User: Which surface of adenosylcobinamide kinase from Eubacteriales does this antibody Fv cover?

Target: MKFVTGGAWQGKKRWVLSAMEGIQSFADGRDSSYEEAESRQAVLAFHEYILRMVQEGREEDEIIGFTAGIIEKNPDVVIIMDEIGYGIVPQDAQERRYREAAGRTGQFLAARAEEVYRVVAGIGQRIK

Starting Fv: VH: EVQLVQSGAEVKKPGSSVKVSCKASGGTFSDYPYSWVRQAPGQGLEWMGVINASDGGTDYAQKFQGRVTITADESTSTAYMELSSLRSEDTAVYYCARGGSYYDSLSLHYWGQGTLVTVSS VL: NFMLTQPHSVSESPGKTVTISCTRSSGSISNLLIQWYQQRPGSAPTTVIYRSSNRPSGVPDRFSGSIDSSSNSASLTISGLKTEDEADYYCQSFDSILDELVFGGGTKLTVL

The two are predicted to dock like this:
């Protein structure tokens, strides 16, 4: 699988569409079902799936299990995620749980990915 | 304490442009996205667009694409919204709004006081 | 591409409970995180619920948000209704087809 990360609003979707061939179907963590994430060629805003799962009270191991299940069902999936966990540690407990879950999931994705890209201002750089 | 303080009310003629400012305080300006939302008299809220203050990346609602420009100036901690080719239907209160955290762009936690823009001949 | 539909108005007496609905026209409401804003006359909106059920600091616990997948709607519930709760209420989420924030049409709450 391929992992594409970078700050919010960095043009990650547009970069993926221009740099990678054959991506015609997307799931989006902001409004798509968990089942769509398992069946689409690319998953946009994966950090929003993580946020949704944290809001539902899922544990980090369950979130990693979901993430692993996507990769098992679609080894060629492109997962696109915002960088989470930089800056000041949040005081709100749920925000801290989200930051930790996103960080752990990002590390898991980077370790499993064959290729990792970071997109800055619409320009992707391969970092793995 | 987060505060968003907007520029004062404006009266504009059709065909002109308006630029509304939104000065932010109570945090690091570049850590957050800033949205612009408008409300015509007696009407609901309408999202216009957003800027990521860290790199100037923008996204605009399709309705305003080509007429709206959102910018940010980190040195003054100020976001701007410029709407061109004004017409009477653009008469509205214009709000800036900020998320609660840098990675939560779907929520609008803090709102400016609003800026009335009146477009009349 | 979907709409969030709210009733135009609701009314209830002080001390009672009111529920304001926000119905998704297509796709599942359960996939969305829903925000709720209160706007008193002449004032800017304020956030009373974010991510469907969370209250910002300073919002009374008599405000609550929920999702009902069977009716494909979100709800804002205000218990122990006070005259100061008289306002317009907007739900809001995100549409990934348009890449836009989407607001409901708004609901005028009257406290009789």
């Amino acid at each position: 699988m391929k992992f594409v990360t970078g700050g919010a609003w960095q043009g990650k979707k547009r970069w993926v569409l221009s740099a990678m061939e054959g991506i015609q179907s997307f799931a989006d963590g902001r409004d798509s079902s968990y089942e769509e994430a398992e069946s689409r060629q690319a998953v946009l805003a994966f950090h929003e799936y993580i946020l949704r799962m944290v809001q539902e009270g899922r544990e980090e191991d369950e979130i990693i299990g979901f993430t692993a299940g996507i990769i098992e069902k679609n080894p060629d999936v492109v997962i696109i995620m915002d960088e989470i966990g930089y800056g000041i540690v949040p005081q709100d407990a749920q925000e801290r749980r989200y930051r930790e879950a996103a960080g752990r999931t990002g590390q898991f994705l980077a370790a499993r990915a064959e290729e990792v890209y970071r997109v800055v201002a619409g320009i992707g750089q391969r970092i793995k | 304490e987060v505060q968003l303080v907007q520029s004062g009310a404006e009266v504009k003629k059709p065909g002109s442009s308006v630029k509304v400012s939104c000065k932010a305080s109570g945090g690091t300006f570049s850590d957050y996205p800033y949205s612009w939302v408008r409300q015509a008299p007696g009407q609901g809220l309408e999202w216009m667009g957003v800027i990521n203050a860290s790199d100037g990346g923008t996204d605009y609602a399709q309705k305003f694409q080509g007429r709206v420009t959102i910018t940010a100036d980190e040195s003054t901690s100020t976001a701007y919204m410029e709407l061109s080719s004004l017409r009477s239907e653009d008469t509205a209160v214009y709000y800036c709004a900020r998320g609660g955290s840098y990675y939560d762009s779907l929520s609008l936690h803090y709102w400016g006081q609003g800026t009335l823009v009146t477009v009349s001949s | 591409n979907f709409m969030l539909t709210q009733p135009h108005s609701v009314s209830e007496s002080p001390g009672k409970t009111v529920t304001i609905s926000c119905t998704r026209s297509s796709g599942s409401i359960s996939n969305l995180l829903i925000q709720w804003y209160q706007q008193r006359p002449g004032s800017a909106p304020t956030t009373v619920i974010y991510r469907s059920s969370n209250r910002p600091s300073g919002v009374p616990d008599r405000f609550s948000g929920s999702i009902d997948s069977s009716s494909n709607s979100a709800s804002l519930t205000i218990s122990g209704l006070k005259t100061e709760d008289e306002a317009d209420y907007y739900c809001q989420s995100f549409d990934s087809i348009l890449d836009e924030l989407v607001f409901g049409g708004g609901t005028k709450l009257t406290v009789l």

Reply: It covers the target's Trp9 loop, a charged stretch from Asp28 to Asp31, a helix bearing Glu48 and Leu51, and a patch around Ile84 and Tyr98. No binder here has been made or tested; structures and outcomes alike are computed. Binder residues are marked VH or VL and numbered sequentially along each chain. The reference is the best design so far.

User: Weaker or stronger: the binder with VH Y103R and VL S96Y?

Reply: Much weaker, by prediction. VH Tyr103 rests against target Ile84 and Tyr98, and VL Ser96 hydrogen-bonds to target Asp31. Added charge and bulk may disrupt these contacts, but no reliable pose emerges.

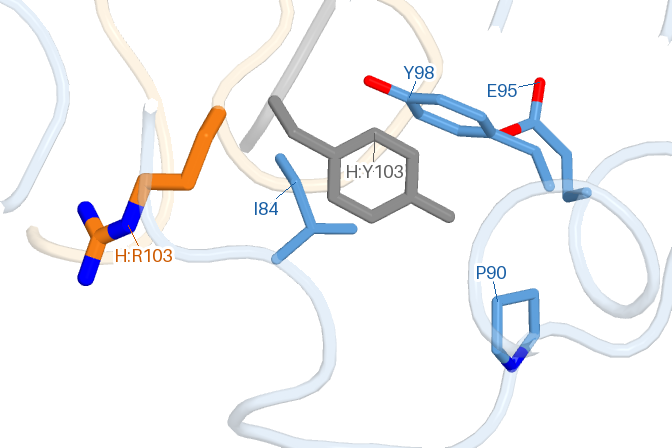
VH Y103R near target Ile84 and Tyr98, with the old side chain gray, the new orange and the target blue. Each close-up shows one of several predicted models, with close polar atoms joined by dashes; some don't hold up in repeat predictions, and the text doesn't count them.

User: Would VH V50M with VL S96R and D99R hold the target more firmly?

Reply: No, far less firmly in the model, which cannot place it confidently. The mutations replace VH Val50 against target Trp9, the serine bonded to target Asp31, and an aspartate paired with target Arg30, where arginine could be repelled.

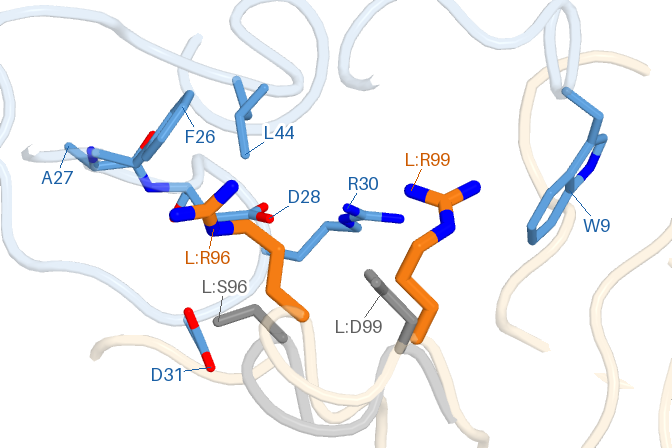
VL S96R and D99R near target Asp28, Arg30 and Asp31.

User: Does VL R51K with F94Q outperform the reference?

Reply: No, it is predicted to underperform badly, with an uncertain pose. VL Arg51 forms a salt bridge with target Glu95, and VL Phe94 lies against target Arg30. Lysine keeps the charge but shortens the reach, while glutamine gives up the ring.

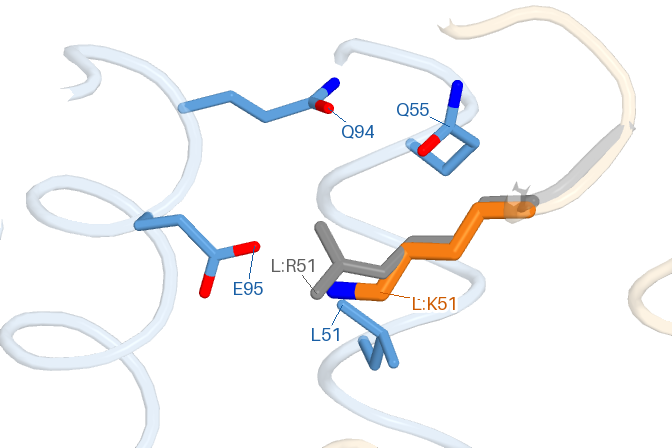
VL R51K near target Leu51 and Glu95.

User: Do VH S101A, Y103Q and L106N strengthen binding?

Reply: No, predicted binding falls sharply. VH Ser101 only grazes the target, but VH Tyr103 covers the nonpolar patch and VH Leu106 meets target Arg30 and Glu48. Polar amides may pack poorly there, though their contacts are unresolved.

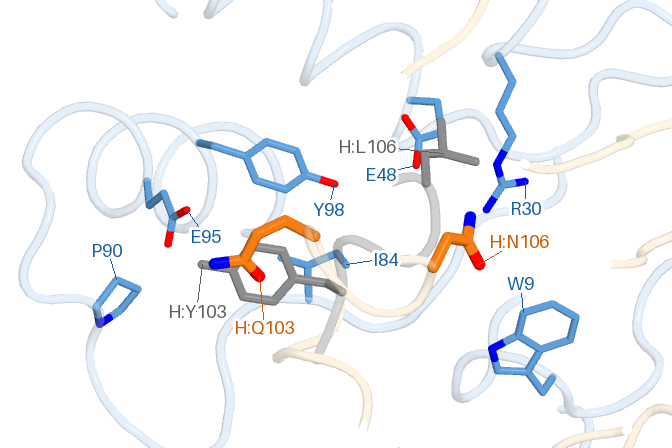
VH Y103Q and L106N near target Arg30, Ile84 and Tyr98.

User: Characterise the effect of VL Y50W with R51T.

Reply: Strongly unfavourable in the prediction, with no dependable pose. Framework VL Tyr50 has no steady target contact, while threonine cannot reproduce the salt bridge of VL Arg51. Either change could contribute.

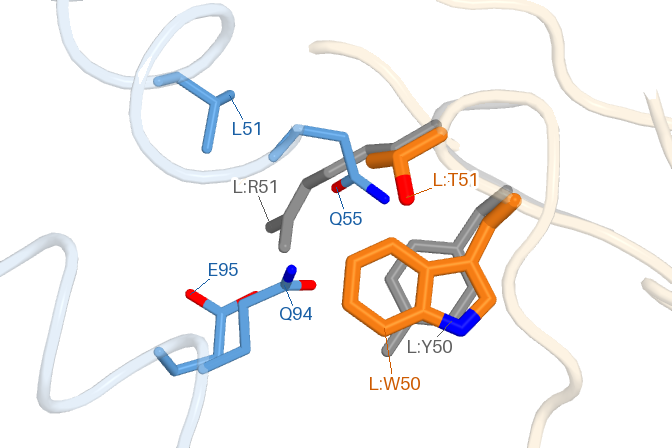
VL Y50W and R51T near target Leu51 and Glu95.

User: Weaker or stronger: VH Y102G with VL N31R and I97S?

Reply: Far weaker, as modelled, and without a settled pose. VH Tyr102 and VL Ile97 make little or no contact, but VL Asn31 fits against target Asp31, Ser32 and Ser33. Arginine might crowd that spot, and glycine might loosen CDR-H3.

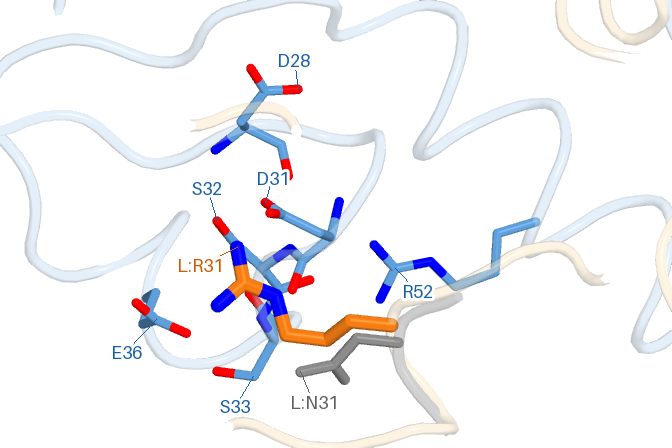
VL N31R near target Asp31, Ser32 and Arg52.

User: Would VH S105E with VL L33D hold on more firmly?

Reply: Yes, more firmly by prediction, so this becomes the reference. The local contacts do not explain it: both new acids sit near target Glu48, and VL position 33 loses its contact with target Leu51. Gains elsewhere may compensate, as VH Asp59 pairs with target Arg14 and VH Tyr102 settles against target Ile84 and Tyr98.

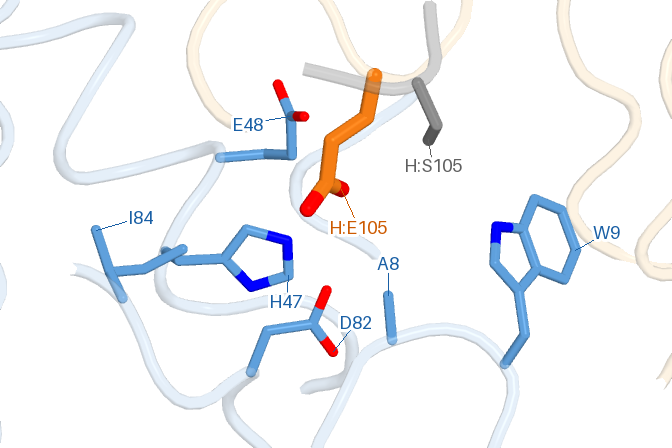
VH S105E near target His47, Glu48 and Asp82.

User: Does VH G99D outperform this reference?

Reply: No, its computed binding is far poorer, with no trustworthy pose. VH Gly99 has no steady target contact to lose, so the cause may lie in loop shape.

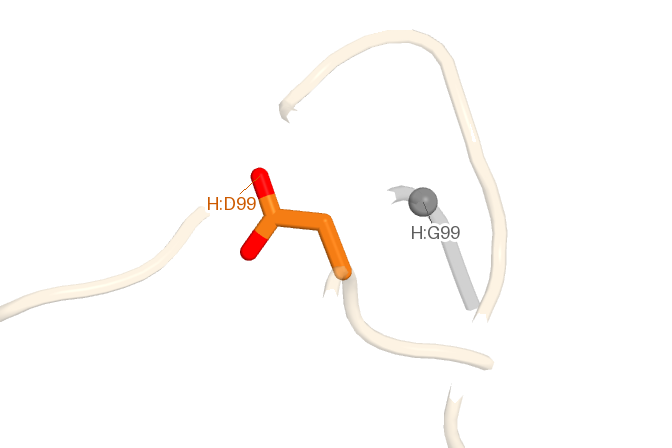
VH G99D, with no target residue close enough to draw.

User: Does VH E105K with VL R51M strengthen binding?

Reply: No, expected binding is much weaker and the pose uncertain. Lysine looks suited to target Glu48 and Asp82, but methionine cannot keep the salt bridge that VL Arg51 now makes with that glutamate. The two effects cannot be separated.

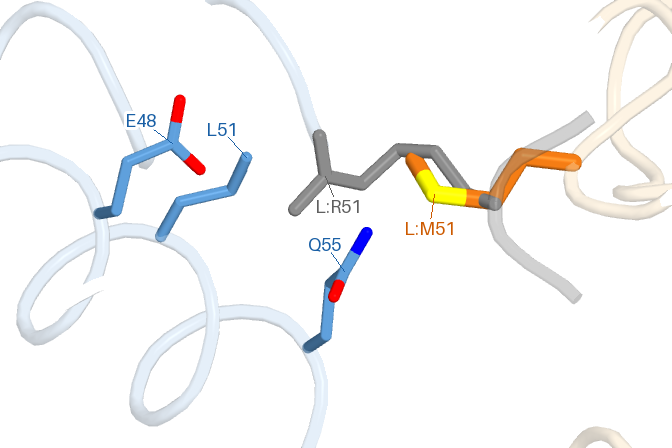
VL R51M near target Glu48 and Leu51.

User: Characterise VH Y102S with E105S.

Reply: Neutral in the model, so the reference stays. VH Ser102 still touches target Ile84 but loses target Pro90, Tyr98 and Arg99. VH Ser105 trades like-charge proximity for a hydrogen bond to target Glu48, which loses its bridge to VL Arg51. Gains and losses may cancel.

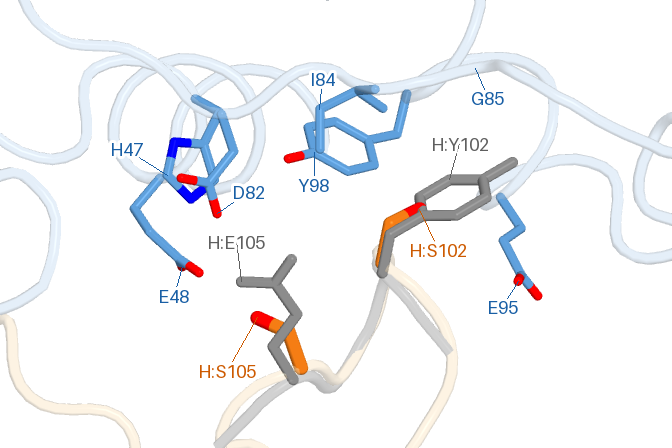
VH Y102S and E105S near target Glu48, Ile84 and Tyr98.

User: Weaker or stronger: VH N52V, G57S and L106R?

Reply: Much weaker, by prediction, with no clear placement. VH Gly57 makes little contact, but valine cannot keep the hydrogen bond from VH Asn52 to the target's Ala8 backbone, and VH Arg106 could repel target Arg30.

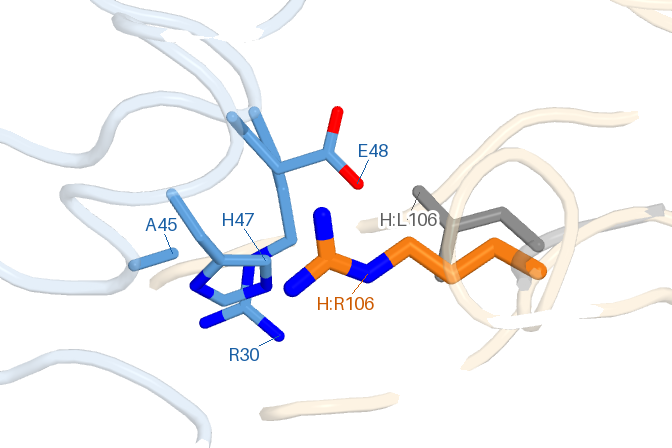
VH L106R near target Arg30 and Glu48.

User: Would VH E105A with VL L32M grip more firmly?

Reply: No, less firmly in the model. VH Ala105 has no steady contact, while VL Met32 touches target Asp31 as leucine does. The cost may be indirect: VL Arg24 loses its salt bridge to target Asp31, and VH Asp104 approaches the like-charged target Glu95.

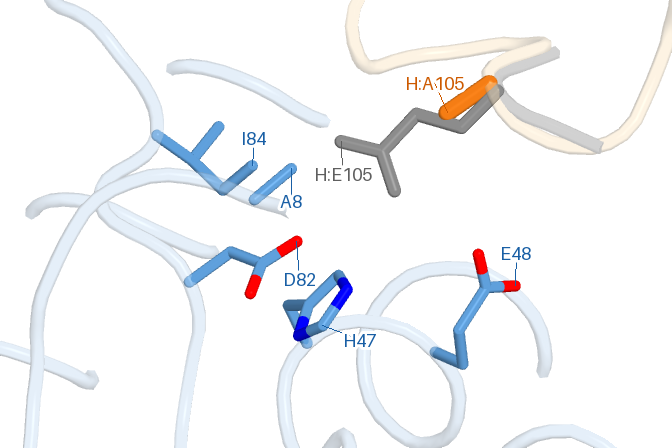
VH E105A near target His47, Glu48 and Asp82.

User: Does VH P33A with VL D33I and I97L outperform the reference?

Reply: Yes, it is predicted to, and all three mutations carry forward. VL Ile33 replaces an acid near target Glu48 and leans on target Arg30, plausibly exchanging repulsion for packing. VH Ala33 and VL Leu97 only brush the target, like their predecessors, but no mutation is isolated.

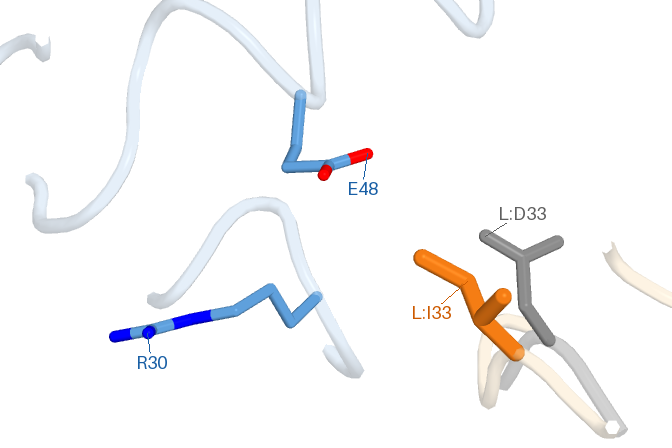
VL D33I near target Arg30 and Glu48.

User: Do VH V50N, D59L and E105H strengthen binding?

Reply: No, modelled binding drops steeply and the pose is unresolved. Histidine removes an acid near target Asp82, but VH Val50 and Asp59 both contact target Trp9, and leucine cannot form the salt bridge to target Arg14.

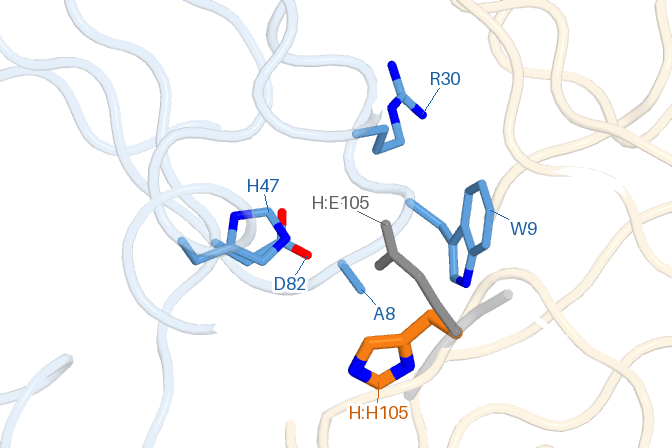
VH E105H near target Trp9, His47 and Asp82.

User: Characterise VH D31N.

Reply: Neutral: predicted binding is about the same, and the reference stays. Both side chains rest on target Ile88, suggesting that this contact needs no charge.

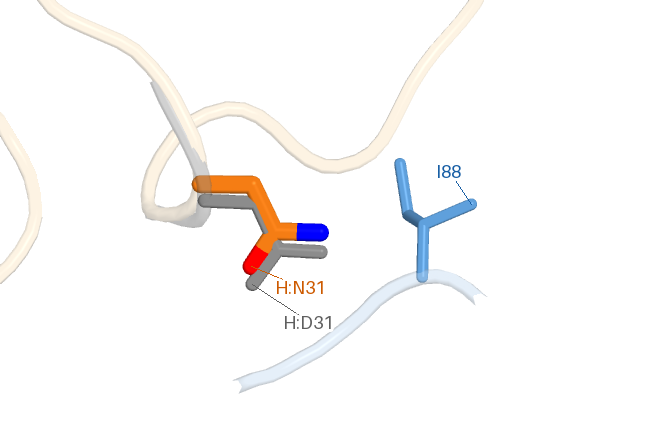
VH D31N near target Ile88.

User: Weaker or stronger: VH G57A?

Reply: Neither, as computed, so it is not kept. Glycine skims target Trp9 and Gln10, while alanine reaches target Ala121, apparently too small a gain to matter.

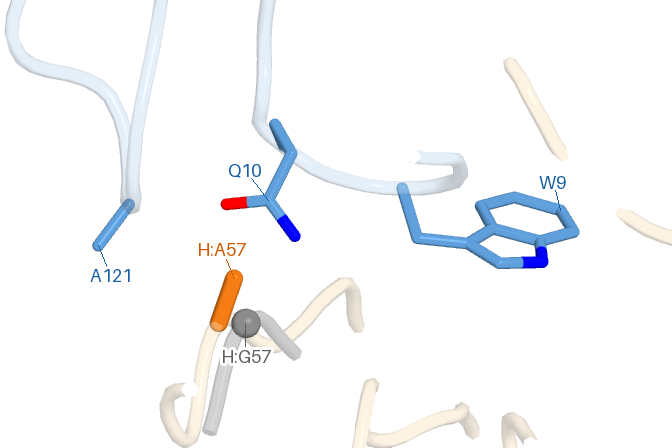
VH G57A near target Trp9, Gln10 and Ala121.

User: Would VH G99D make the current reference hold on more firmly?

Reply: Yes, more firmly by prediction, and it is kept. The aspartate has no steady target contact, but VH Tyr102 gains a hydrogen bond to the target's Ile88 backbone, VH Tyr103 meets target Pro90, and VL Asp99 pairs with target Lys13. The same mutation does far worse without VH P33A and VL D33I and I97L, so that background may let the loop accommodate it.

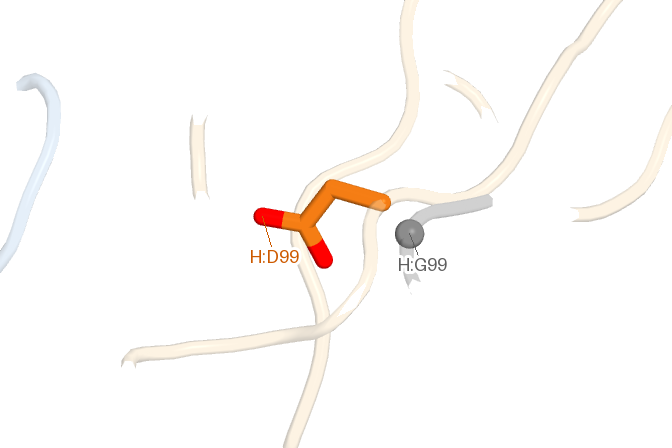
VH G99D, with no target residue within drawing range.

User: Which design is best overall?

Reply: The one carrying VH P33A, G99D and S105E with VL L33I and I97L, which is predicted to bind far better than the start.

Its sequence: VH: EVQLVQSGAEVKKPGSSVKVSCKASGGTFSDYAYSWVRQAPGQGLEWMGVINASDGGTDYAQKFQGRVTITADESTSTAYMELSSLRSEDTAVYYCARDGSYYDELSLHYWGQGTLVTVSS VL: NFMLTQPHSVSESPGKTVTISCTRSSGSISNLIIQWYQQRPGSAPTTVIYRSSNRPSGVPDRFSGSIDSSSNSASLTISGLKTEDEADYYCQSFDSLLDELVFGGGTKLTVL

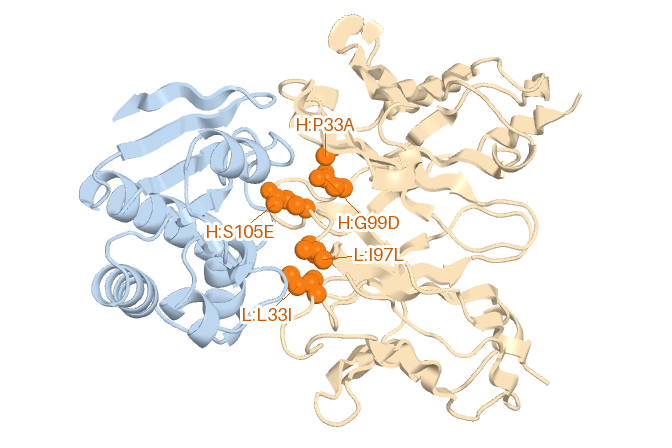
The final complex, with the target pale blue, the binder pale orange and the mutated side chains as orange spheres.

User: What does this target want from a binder?

Reply: The predictions favour aromatic packing on the target's Ile84 to Tyr98 region through VH Tyr102 and Tyr103, although the first can give way to serine alongside VH E105S. Around target Arg30 they favour nonpolar side chains: VH Leu106, VL Ile33 and VL Phe94. VH Val50, Asn52 and Asp59 supply packing and polar bonds around target Trp9, VL Asn31 and Ser96 offer small polar groups to the charged stretch, and VL Arg51 pairs with target Glu48. Glutamate or serine appears acceptable at VH 105, while VH Asp99 helps only in the later background.

They disfavour designs that replace VL Arg51 or put arginine or polar amides at the nonpolar packing positions, though these warnings all come from combined mutations.